# Sequence changes in an antibody Fv directed at a streptococcal DUF4176 protein

The target was a DUF4176 domain-containing protein from Streptococcus.

Target sequence: MSKLLPIGSVVQLKNGQVKIMIINRYPLYDNKGEIGYLDYSGCVYPFGMTDNQACFFNQEDIEKVWFEGYIDESEEKMLAKIEDKLSQIPYPKYSLADL

Starting Fv, numbered sequentially along each chain: VH: EVQLVESGGGLVQPGGSLRLSCAASGFILLISYMNWVRQAPGKGLEWVGEIRLGKKKPTTHYAESVKGRFTISRDDSKNSLYLQMNSLKTEDTAVYYCARLGLKFWGAHLSADALHPWGQGTTVTVSS VL: DIVMTQTPLSLSVTPGQPASISCKSSQSLRYNKKRSLLNWVLQKPGQSPQRLIYEADSRASGVPDRFSGSGSGTDFTLKISRVEAEDVGVYYCMQIYGPPTFGQGTKLEIK

Structure prediction before any mutation:
């Protein structure tokens, strides 16, 4: 599995002008009635969640990683759970173009 | 509560100058795409210009009818937006609104509808 | 500039009856597979504009479900299933695909 960034990581997106902090991995998104998933959701760093807005994006949308989030045993256990469940996701993977 | 309040309108002679202010509360102007929109008496809505976050400095764009005469700026410490209007003409007579017209793509997809407030407007009258 | 053309320019509607407003753009407003950057805005008498519909067919928060938007690309429609007295005002379509532009407005009156 390509390196999944931990929550709390701060990234620069290819077409963005703000830093994004990762909050979720493999979030579901209801795309006008059609549920799928993306690699990440996050919020604008350093402002946090504003206007109830989450930012959705994929690994390929990341230009630069400014900071990699905290990793301990609980993160390692979470990654194992994610890897075990990933092939069982009953929803399609979305790119930004698909939305 | 999300709110925009314009001020600074008034009566001014052709060729004069005026500075409009827009105070924001309940959201952060710095990371918002902010706009000025005007409405001449008895007419429809007309976009005046925008300001948004740029890589090194704010990026602004203007309608052709005001380019070179109007300047949009903001003061992040006061969470306020400004419209400096120079070389005013009678056709600039209008109610001026500041507004957040839509959240644009930050290189990511945004999940929810943000509140897109319009201010109450401030009236500018340009006449001799 | 992207030209936005609304029809009709005025409507007189009996309360409880439906209303429909058309908006056409001079070029596609399609942003991705499911999203066109077309908003509907209502200006009630004596008030500032307020957003009703975004992305062509999504209702803004607090907007009654009798309002619905449809369309994609260049052709868009706003429908009110049952017009009420508080729906009086001028309706504008607005694109944000490029520098924002507005339709001419449609004045809705109760008759």
């Amino acid at each position: 599995m390509s390196k999944l960034l931990p929550i709390g990581s701060v990234v620069q997106l290819k077409n963005g002008q703000v830093k994004i902090m990762i909050i979720n991995r493999y979030p579901l998104y209801d795309n006008k009635g059609e549920i799928g998933y993306l690699d990440y959701s996050g919020c604008v760093y350093p402002f946090g969640m504003t206007d109830n807005q989450a930012c959705f994006f994929n690994q390929e949308d990341i230009e630069k990683v400014w900071f990699e989030g905290y990793i301990d045993e609980s993160e390692e256990k979470m990654l194992a759970k994610i890897e075990d469940k990933l092939s069982q996701i009953p929803y399609p993977k979305y790119s930004l173009a698909d939305l | 509560e999300v709110q925009l309040v314009e001020s600074g309108g008034g009566l001014v002679q052709p060729g004069g100058s005026l500075r409009l202010s827009c105070a924001a509360s309940g959201f952060i102007l710095l990371i918002s795409y902010m706009n000025w929109v005007r409405q001449a008496p008895g007419k429809g809505l007309e976009w005046v210009g925008e300001i948004r976050l740029g890589k090194k400095k704010p990026t602004t764009h203007y309608a052709e009818s005001v380019k070179g005469r109007f300047t949009i700026s903001r003061d992040d410490s006061k969470n306020s937006l400004y419209l400096q209007m120079n070389s005013l003409k009678t056709e600039d007579t209008a109610v001026y609104y500041c507004a957040r017209l839509g959240l644009k793509f930050w290189g990511a997809h945004l999940s929810a509808d943000a509140l897109h407030p319009w201010g109450q407007g401030t009236t500018v009258t340009v006449s001799s | 500039d992207i030209v936005m053309t609304q029809t009709p320019l005025s409507l007189s509607v009996t309360p409880g009856q439906p209303a429909s407003i058309s908006c056409k753009s001079s070029q596609s407003l399609r942003y991705n597979k499911k999203r066109s950057l077309l908003n509907w805005v209502l200006q009630k008498p004596g008030q500032s504009p307020q957003r009703l519909i975004y992305e062509a067919d999504s209702r803004a928060s607090g907007v009654p479900d009798r309002f619905s938007g449809s369309g994609s690309g260049t052709d868009f429609t706003l429908k009110i299933s049952r017009v009420e007295a508080e729906d009086v005002g001028v309706y504008y379509c607005m694109q944000i695909y490029g520098p924002p532009t507005f339709g001419q407005g449609t004045k809705l009156e109760i008759k």

All structures and binding outcomes described here were computed, not measured.

## VH Phe105→Ile / VL Tyr31→Asp

VH Phe105→Ile / VL Tyr31→Asp merited attention because it greatly improved predicted binding over the starting design. VH Phe105 had no stable target contact, whereas isoleucine nestled against target Ile20, Val44 and Cys55, suggesting that a compact, branched side chain suited this hydrophobic patch. VL position 31 made no lasting contact in either form. Elsewhere, VH Ile28 reached target Val44, VL Lys33 replaced VL Asn32 in bonding to the target Leu99 backbone, and VL Lys34 lost its salt bridge to target Glu34. Neither change was tested alone, and the pair became the template for subsequent variants.

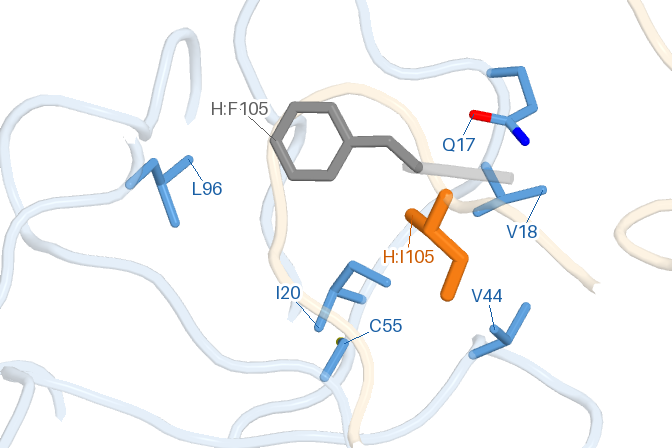
VH Phe105→Ile, with the old side chain gray, the new one orange, and target residues including Ile20, Val44 and Cys55 blue. Each close-up shows one of several predicted models, with close polar atoms joined by dashes; only those that persist from model to model count as bonds in the text.

## VH Ile28→Thr / VL Asp57→Gln

Predicted binding by the VH Ile28→Thr / VL Asp57→Gln variant fell far behind that of the template. VH Ile28 had rested against target Val44, Phe47 and Thr50, but the smaller, more polar threonine retained only Phe47. Neutral VL Gln57 lost the salt bridge that aspartate had formed with target Lys32. Either loss may have contributed, and the template was kept.

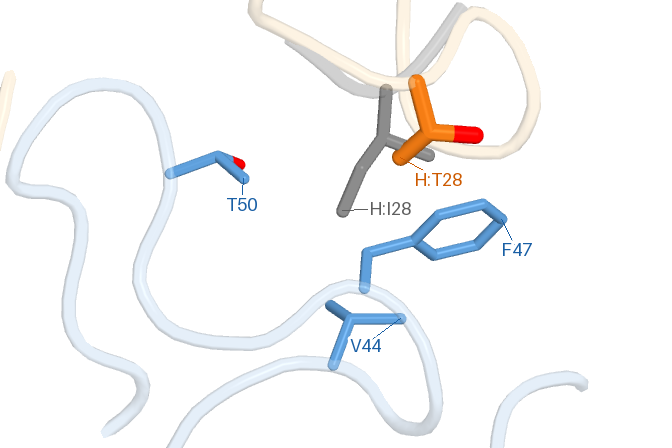
VH Ile28→Thr beside target Val44, Phe47 and Thr50.

## VH Ile28→Trp / VH His109→Tyr

In the VH Ile28→Trp / VH His109→Tyr variant, modelled binding was much weaker than in the template. VH His109 had hydrogen-bonded to target Tyr29, lain against Tyr29 and Leu99, and paired its backbone with that of target Phe56. Both replacements were bulkier and may have crowded their sites, but the variant could not be placed reliably on the target. It was set aside.

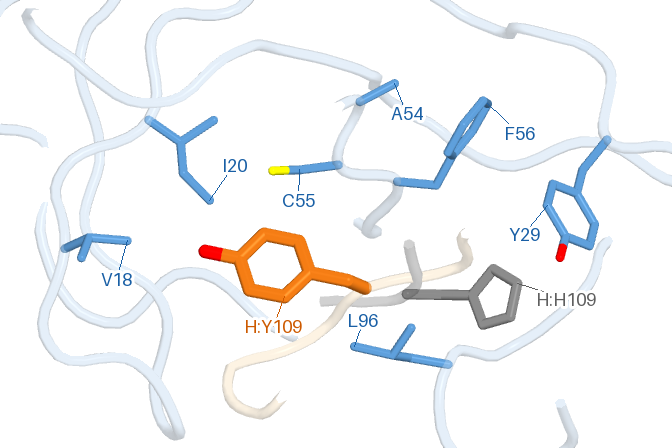
VH His109→Tyr near target Tyr29, Phe56 and Leu96.

## VH Ile105→Thr / VH His109→Leu

After VH Ile105→Thr / VH His109→Leu, predicted affinity was far lower, and the template stood. No dependable complex emerged. Threonine may have put a hydroxyl into the hydrophobic patch at target Ile20, Val44 and Cys55, while leucine lacked the polar atoms needed to reproduce histidine's hydrogen bond to target Tyr29.

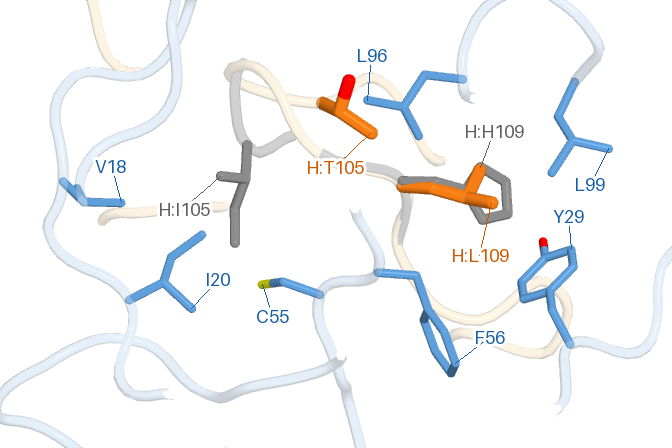
VH Ile105→Thr / VH His109→Leu with target Ile20, Tyr29, Cys55 and Leu99.

## VH Ile31→Leu / VH Gly107→Asp

VH Ile31→Leu / VH Gly107→Asp merited attention because it greatly impaired predicted binding. VH Ile31 had contacted target Val44, while VH Gly107 had only grazed target Leu13, Lys14, Phe57, Asp61 and Leu96. Aspartate might have been too large for that space or repelled by Asp61, although the variant's position was too uncertain to tell. Neither change was retained.

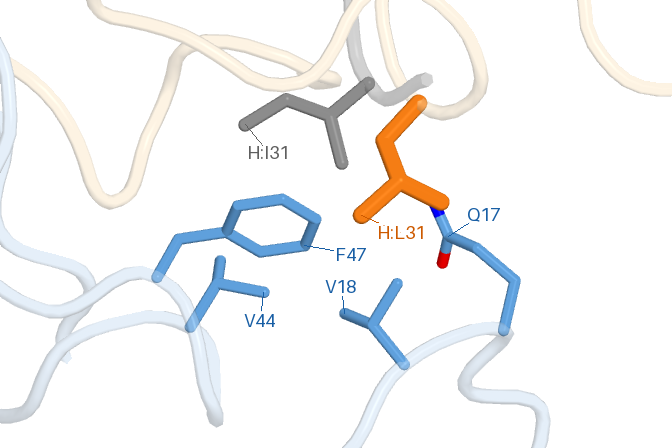
VH Ile31→Leu, superimposed on the template's pose, near target Val18, Val44 and Phe47.

## VH His109→Arg / VH Ala114→Pro

Computed binding by the VH His109→Arg / VH Ala114→Pro variant trailed that of the template, which remained in use. Arginine preserved the packing against target Tyr29 and Leu99 and the backbone pairing with Phe56, but its side chain bonded to the Leu99 backbone instead of Tyr29. VH Pro114, like alanine, merely brushed target Gln53. New hydrogen bonds joined VH Leu110 to target Tyr29 and VL Lys33 to target Ala97, so the contacts did not readily explain the decline.

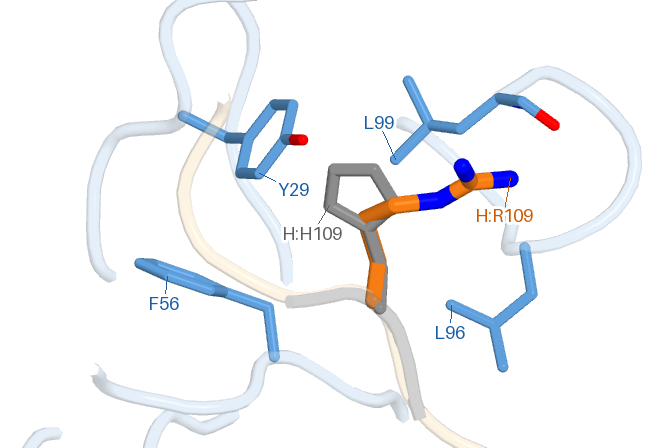
VH His109→Arg with target Tyr29, Phe56, Leu96 and Leu99.

## VH Ile31→Val / VH Arg100→Lys

In the VH Ile31→Val / VH Arg100→Lys variant, the predicted association was much weaker than in the template. No trustworthy binding geometry was obtained, and both changes were dropped. The shorter valine may have fallen short of target Val44. Lysine conserved the charge of VH Arg100, but the salt bridge to target Asp51 may have needed arginine's reach and broad guanidinium group.

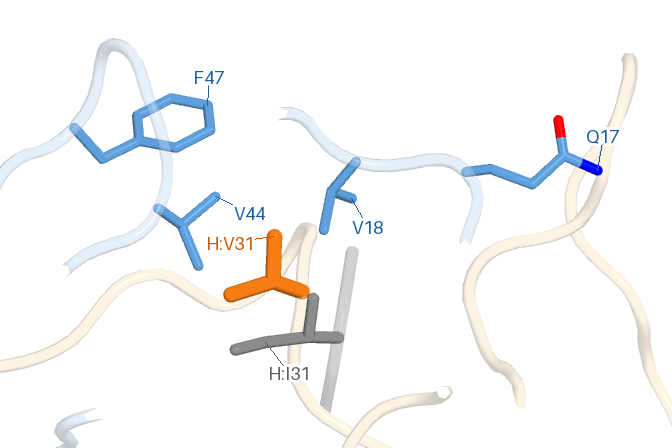
VH Ile31→Val near target Gln17, Val18, Val44 and Phe47.

## VH Ser111→Gly / VL Lys33→Leu

After VH Ser111→Gly / VL Lys33→Leu, expected affinity dropped sharply, leaving the template unchanged. VH Ser111 had bonded through its backbone to target Gln53 and Ala54, and glycine may have made that segment too flexible. Leucine could not supply the side-chain hydrogen bond from VL Lys33 to the target Leu99 backbone. Without a reliable complex, both explanations remained tentative.

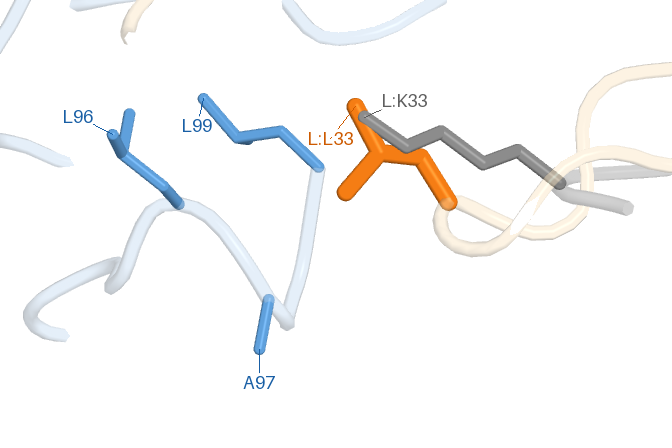
VL Lys33→Leu beside target Leu96, Ala97 and Leu99.

## VH Ile105→Leu / VH His109→Tyr

VH Ile105→Leu / VH His109→Tyr was notable for severely weakening modelled binding, and was not carried forward. Its new contacts could not be assigned with confidence. Leucine's different branching may have fitted target Ile20, Val44 and Cys55 less well. Tyrosine again accompanied a large loss, consistent with a poor fit beside target Tyr29, though it was never tested alone.

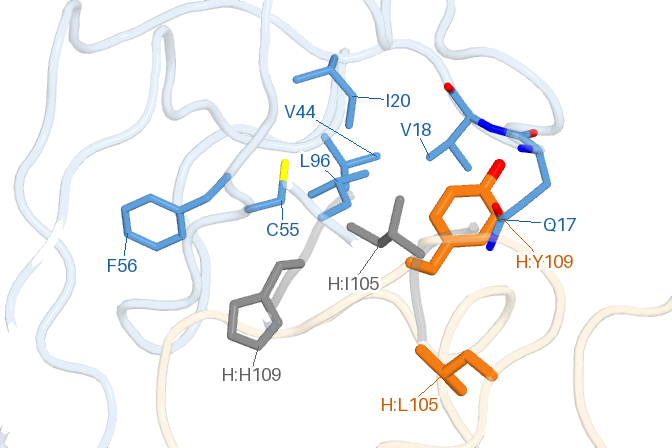
VH Ile105→Leu / VH His109→Tyr, superimposed on the template's pose, with target Ile20, Val44, Cys55 and Phe56.

## VH Leu103→Asp / VH His109→Arg

Predicted binding by the VH Leu103→Asp / VH His109→Arg variant fell short of the template's, and the pair was discarded. VH Leu103 had leaned on target Gln53, which aspartate scarcely reached. Arginine this time kept all of histidine's contacts, including the hydrogen bond to target Tyr29, so preserving that bond was not sufficient. The reduced packing, or the cost of ordering a flexible arginine, may have been responsible.

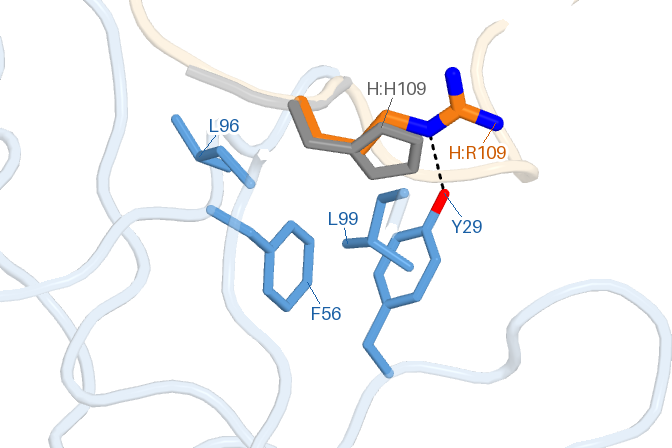
VH His109→Arg among target Tyr29, Phe56, Leu96 and Leu99.

## VH Leu30→Thr / VH His109→Pro

In the VH Leu30→Thr / VH His109→Pro variant, computed binding was far weaker than in the template, which was retained. VH Leu30 had made only glancing contact with target Val18. Proline, which restricts the backbone and lacks an amide hydrogen, could have disrupted the pairing with target Phe56, but the variant's placement was too doubtful to confirm this.

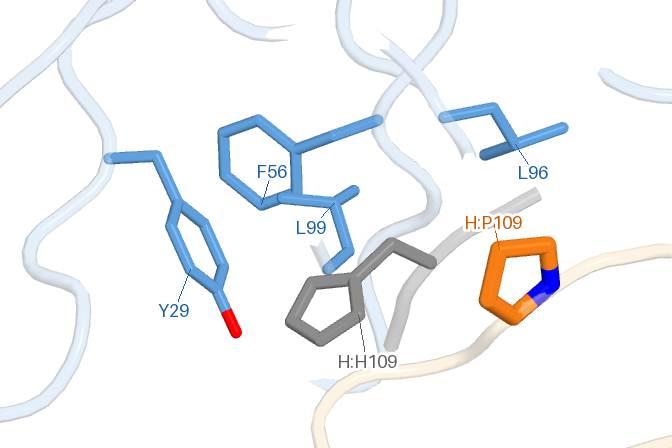
VH His109→Pro near target Tyr29, Phe56, Leu96 and Leu99.

## VH Phe27→Lys / VH Ile28→Leu

After VH Phe27→Lys / VH Ile28→Leu, predicted affinity was much lower, and neither change was adopted. The new interface was poorly defined. VH Phe27 had only skimmed target Thr50 and Asp51, but its ring may have supported the shape of CDR-H1. Leucine may also have matched target Val44, Phe47 and Thr50 less closely than isoleucine.

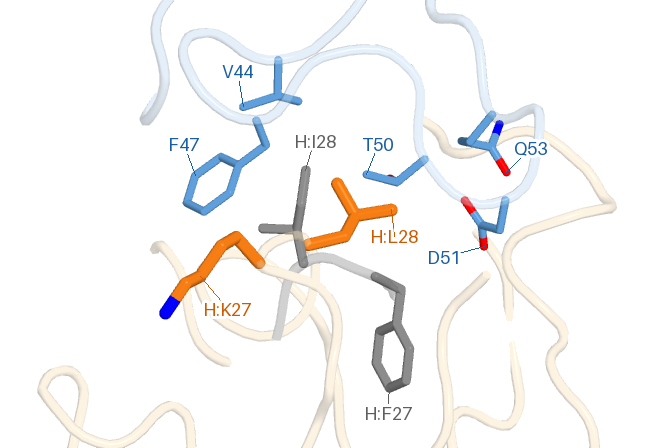
VH Phe27→Lys / VH Ile28→Leu, superimposed on the template's pose, with target Val44, Phe47, Thr50 and Asp51.

## VH Ala112→Lys / VH Asp113→Pro

VH Ala112→Lys / VH Asp113→Pro was notable for improving predicted binding. Neither original residue had engaged the target consistently. VH Lys112 lay against target Asn52 and bonded through its backbone to Gln53, which VH Pro113 touched lightly. VH Ser111 gained packing against target Ala54, while VH Leu110 lost it against Cys55. The added contacts, a proline-stiffened CDR-H3, or removal of negative charge near target Asp51 could each have helped. This variant became the template.

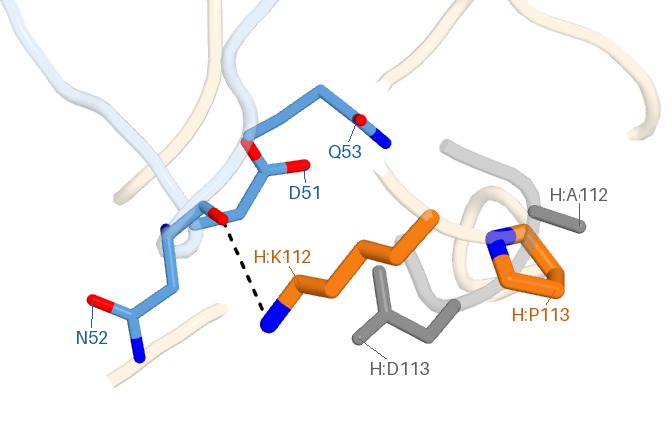
VH Ala112→Lys / VH Asp113→Pro beside target Asp51, Asn52 and Gln53.

## VH Ile28→Asp / VH Ser111→Tyr

Modelled binding by the VH Ile28→Asp / VH Ser111→Tyr variant lagged far behind that of the new template, which was kept. Aspartate retained target Phe47 but lost Val44 and Thr50, as might be expected of a charged group on a largely nonpolar surface. Tyrosine reached target Tyr29 and kept the backbone pairing with Ala54, but gave up serine's side-chain bond to Ala54 and its bonds to Gln53. VH Gly26 and VH Phe27 also lost their hold on target Asp51, and VH Leu103 on Gln53, suggesting a wider disturbance.

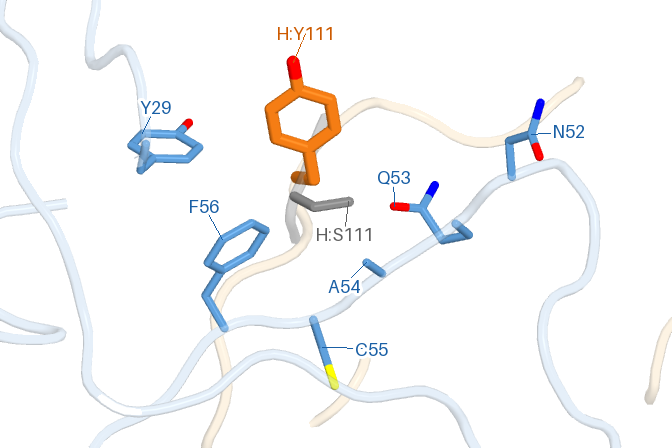
VH Ser111→Tyr with target Tyr29, Gln53, Ala54 and Phe56.

## VH Ile28→Leu / VH Arg100→Lys

In the VH Ile28→Leu / VH Arg100→Lys variant, predicted binding was much weaker than in the template, and the pair was set aside. No credible complex showed what became of the packing against target Val44, Phe47 and Thr50 or the salt bridge to Asp51. Each change had already accompanied a large loss, suggesting that shape mattered beyond hydrophobicity or charge.

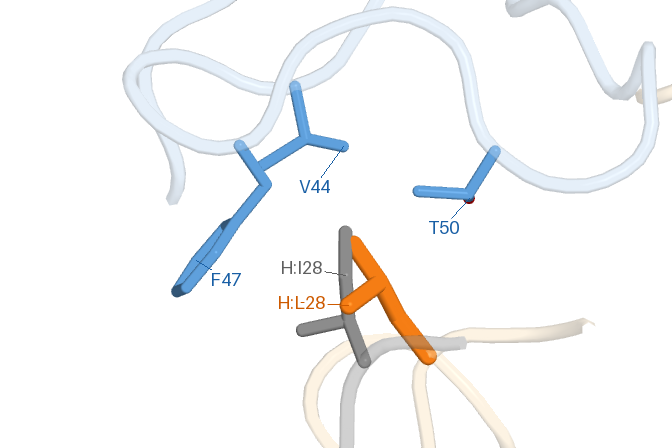
VH Ile28→Leu beside target Val44, Phe47 and Thr50.

## Final design and target preferences

The best design combined VH Phe105→Ile / VH Ala112→Lys / VH Asp113→Pro / VL Tyr31→Asp. It was predicted to bind far better than the starting Fv, with a confidently modelled interface.

Final sequence: VH: EVQLVESGGGLVQPGGSLRLSCAASGFILLISYMNWVRQAPGKGLEWVGEIRLGKKKPTTHYAESVKGRFTISRDDSKNSLYLQMNSLKTEDTAVYYCARLGLKIWGAHLSKPALHPWGQGTTVTVSS VL: DIVMTQTPLSLSVTPGQPASISCKSSQSLRDNKKRSLLNWVLQKPGQSPQRLIYEADSRASGVPDRFSGSGSGTDFTLKISRVEAEDVGVYYCMQIYGPPTFGQGTKLEIK

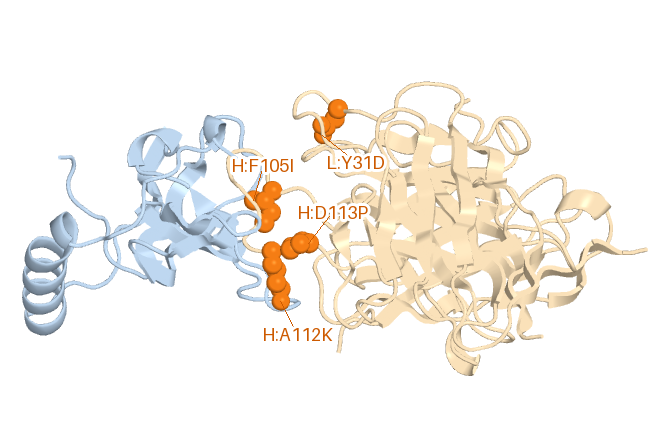
The final complex, with the target pale blue, the binder pale orange and side chains differing from the start as orange spheres.

Because all changes were paired, preferences at single positions remained inferences. The predictions favored a CDR-H3 that paired its backbone with target Ala54 and Phe56, with histidine at VH 109 beside target Tyr29 and a small, hydrogen-bonding serine at VH 111. They also favored isoleucine at VH 105 against target Cys55, leucine at VH 103 against target Gln53, and lysine followed by proline at VH 112 and 113 near target Asn52 and Gln53.

Around this core, the preferred model placed VH Ile28 on target Val44, Phe47 and Thr50, VH Arg100 opposite target Asp51, VL Lys33 at target Leu99, and acidic VL Glu55 opposite target Lys32. The predictions argued against polar or bulky replacements for VH Ile28, aspartate at VH 103 or 107, and every tested replacement for VH His109 or VH Ser111. Even conservative exchanges of isoleucine for leucine or valine, or arginine for lysine, appeared only in variants predicted to bind far more weakly.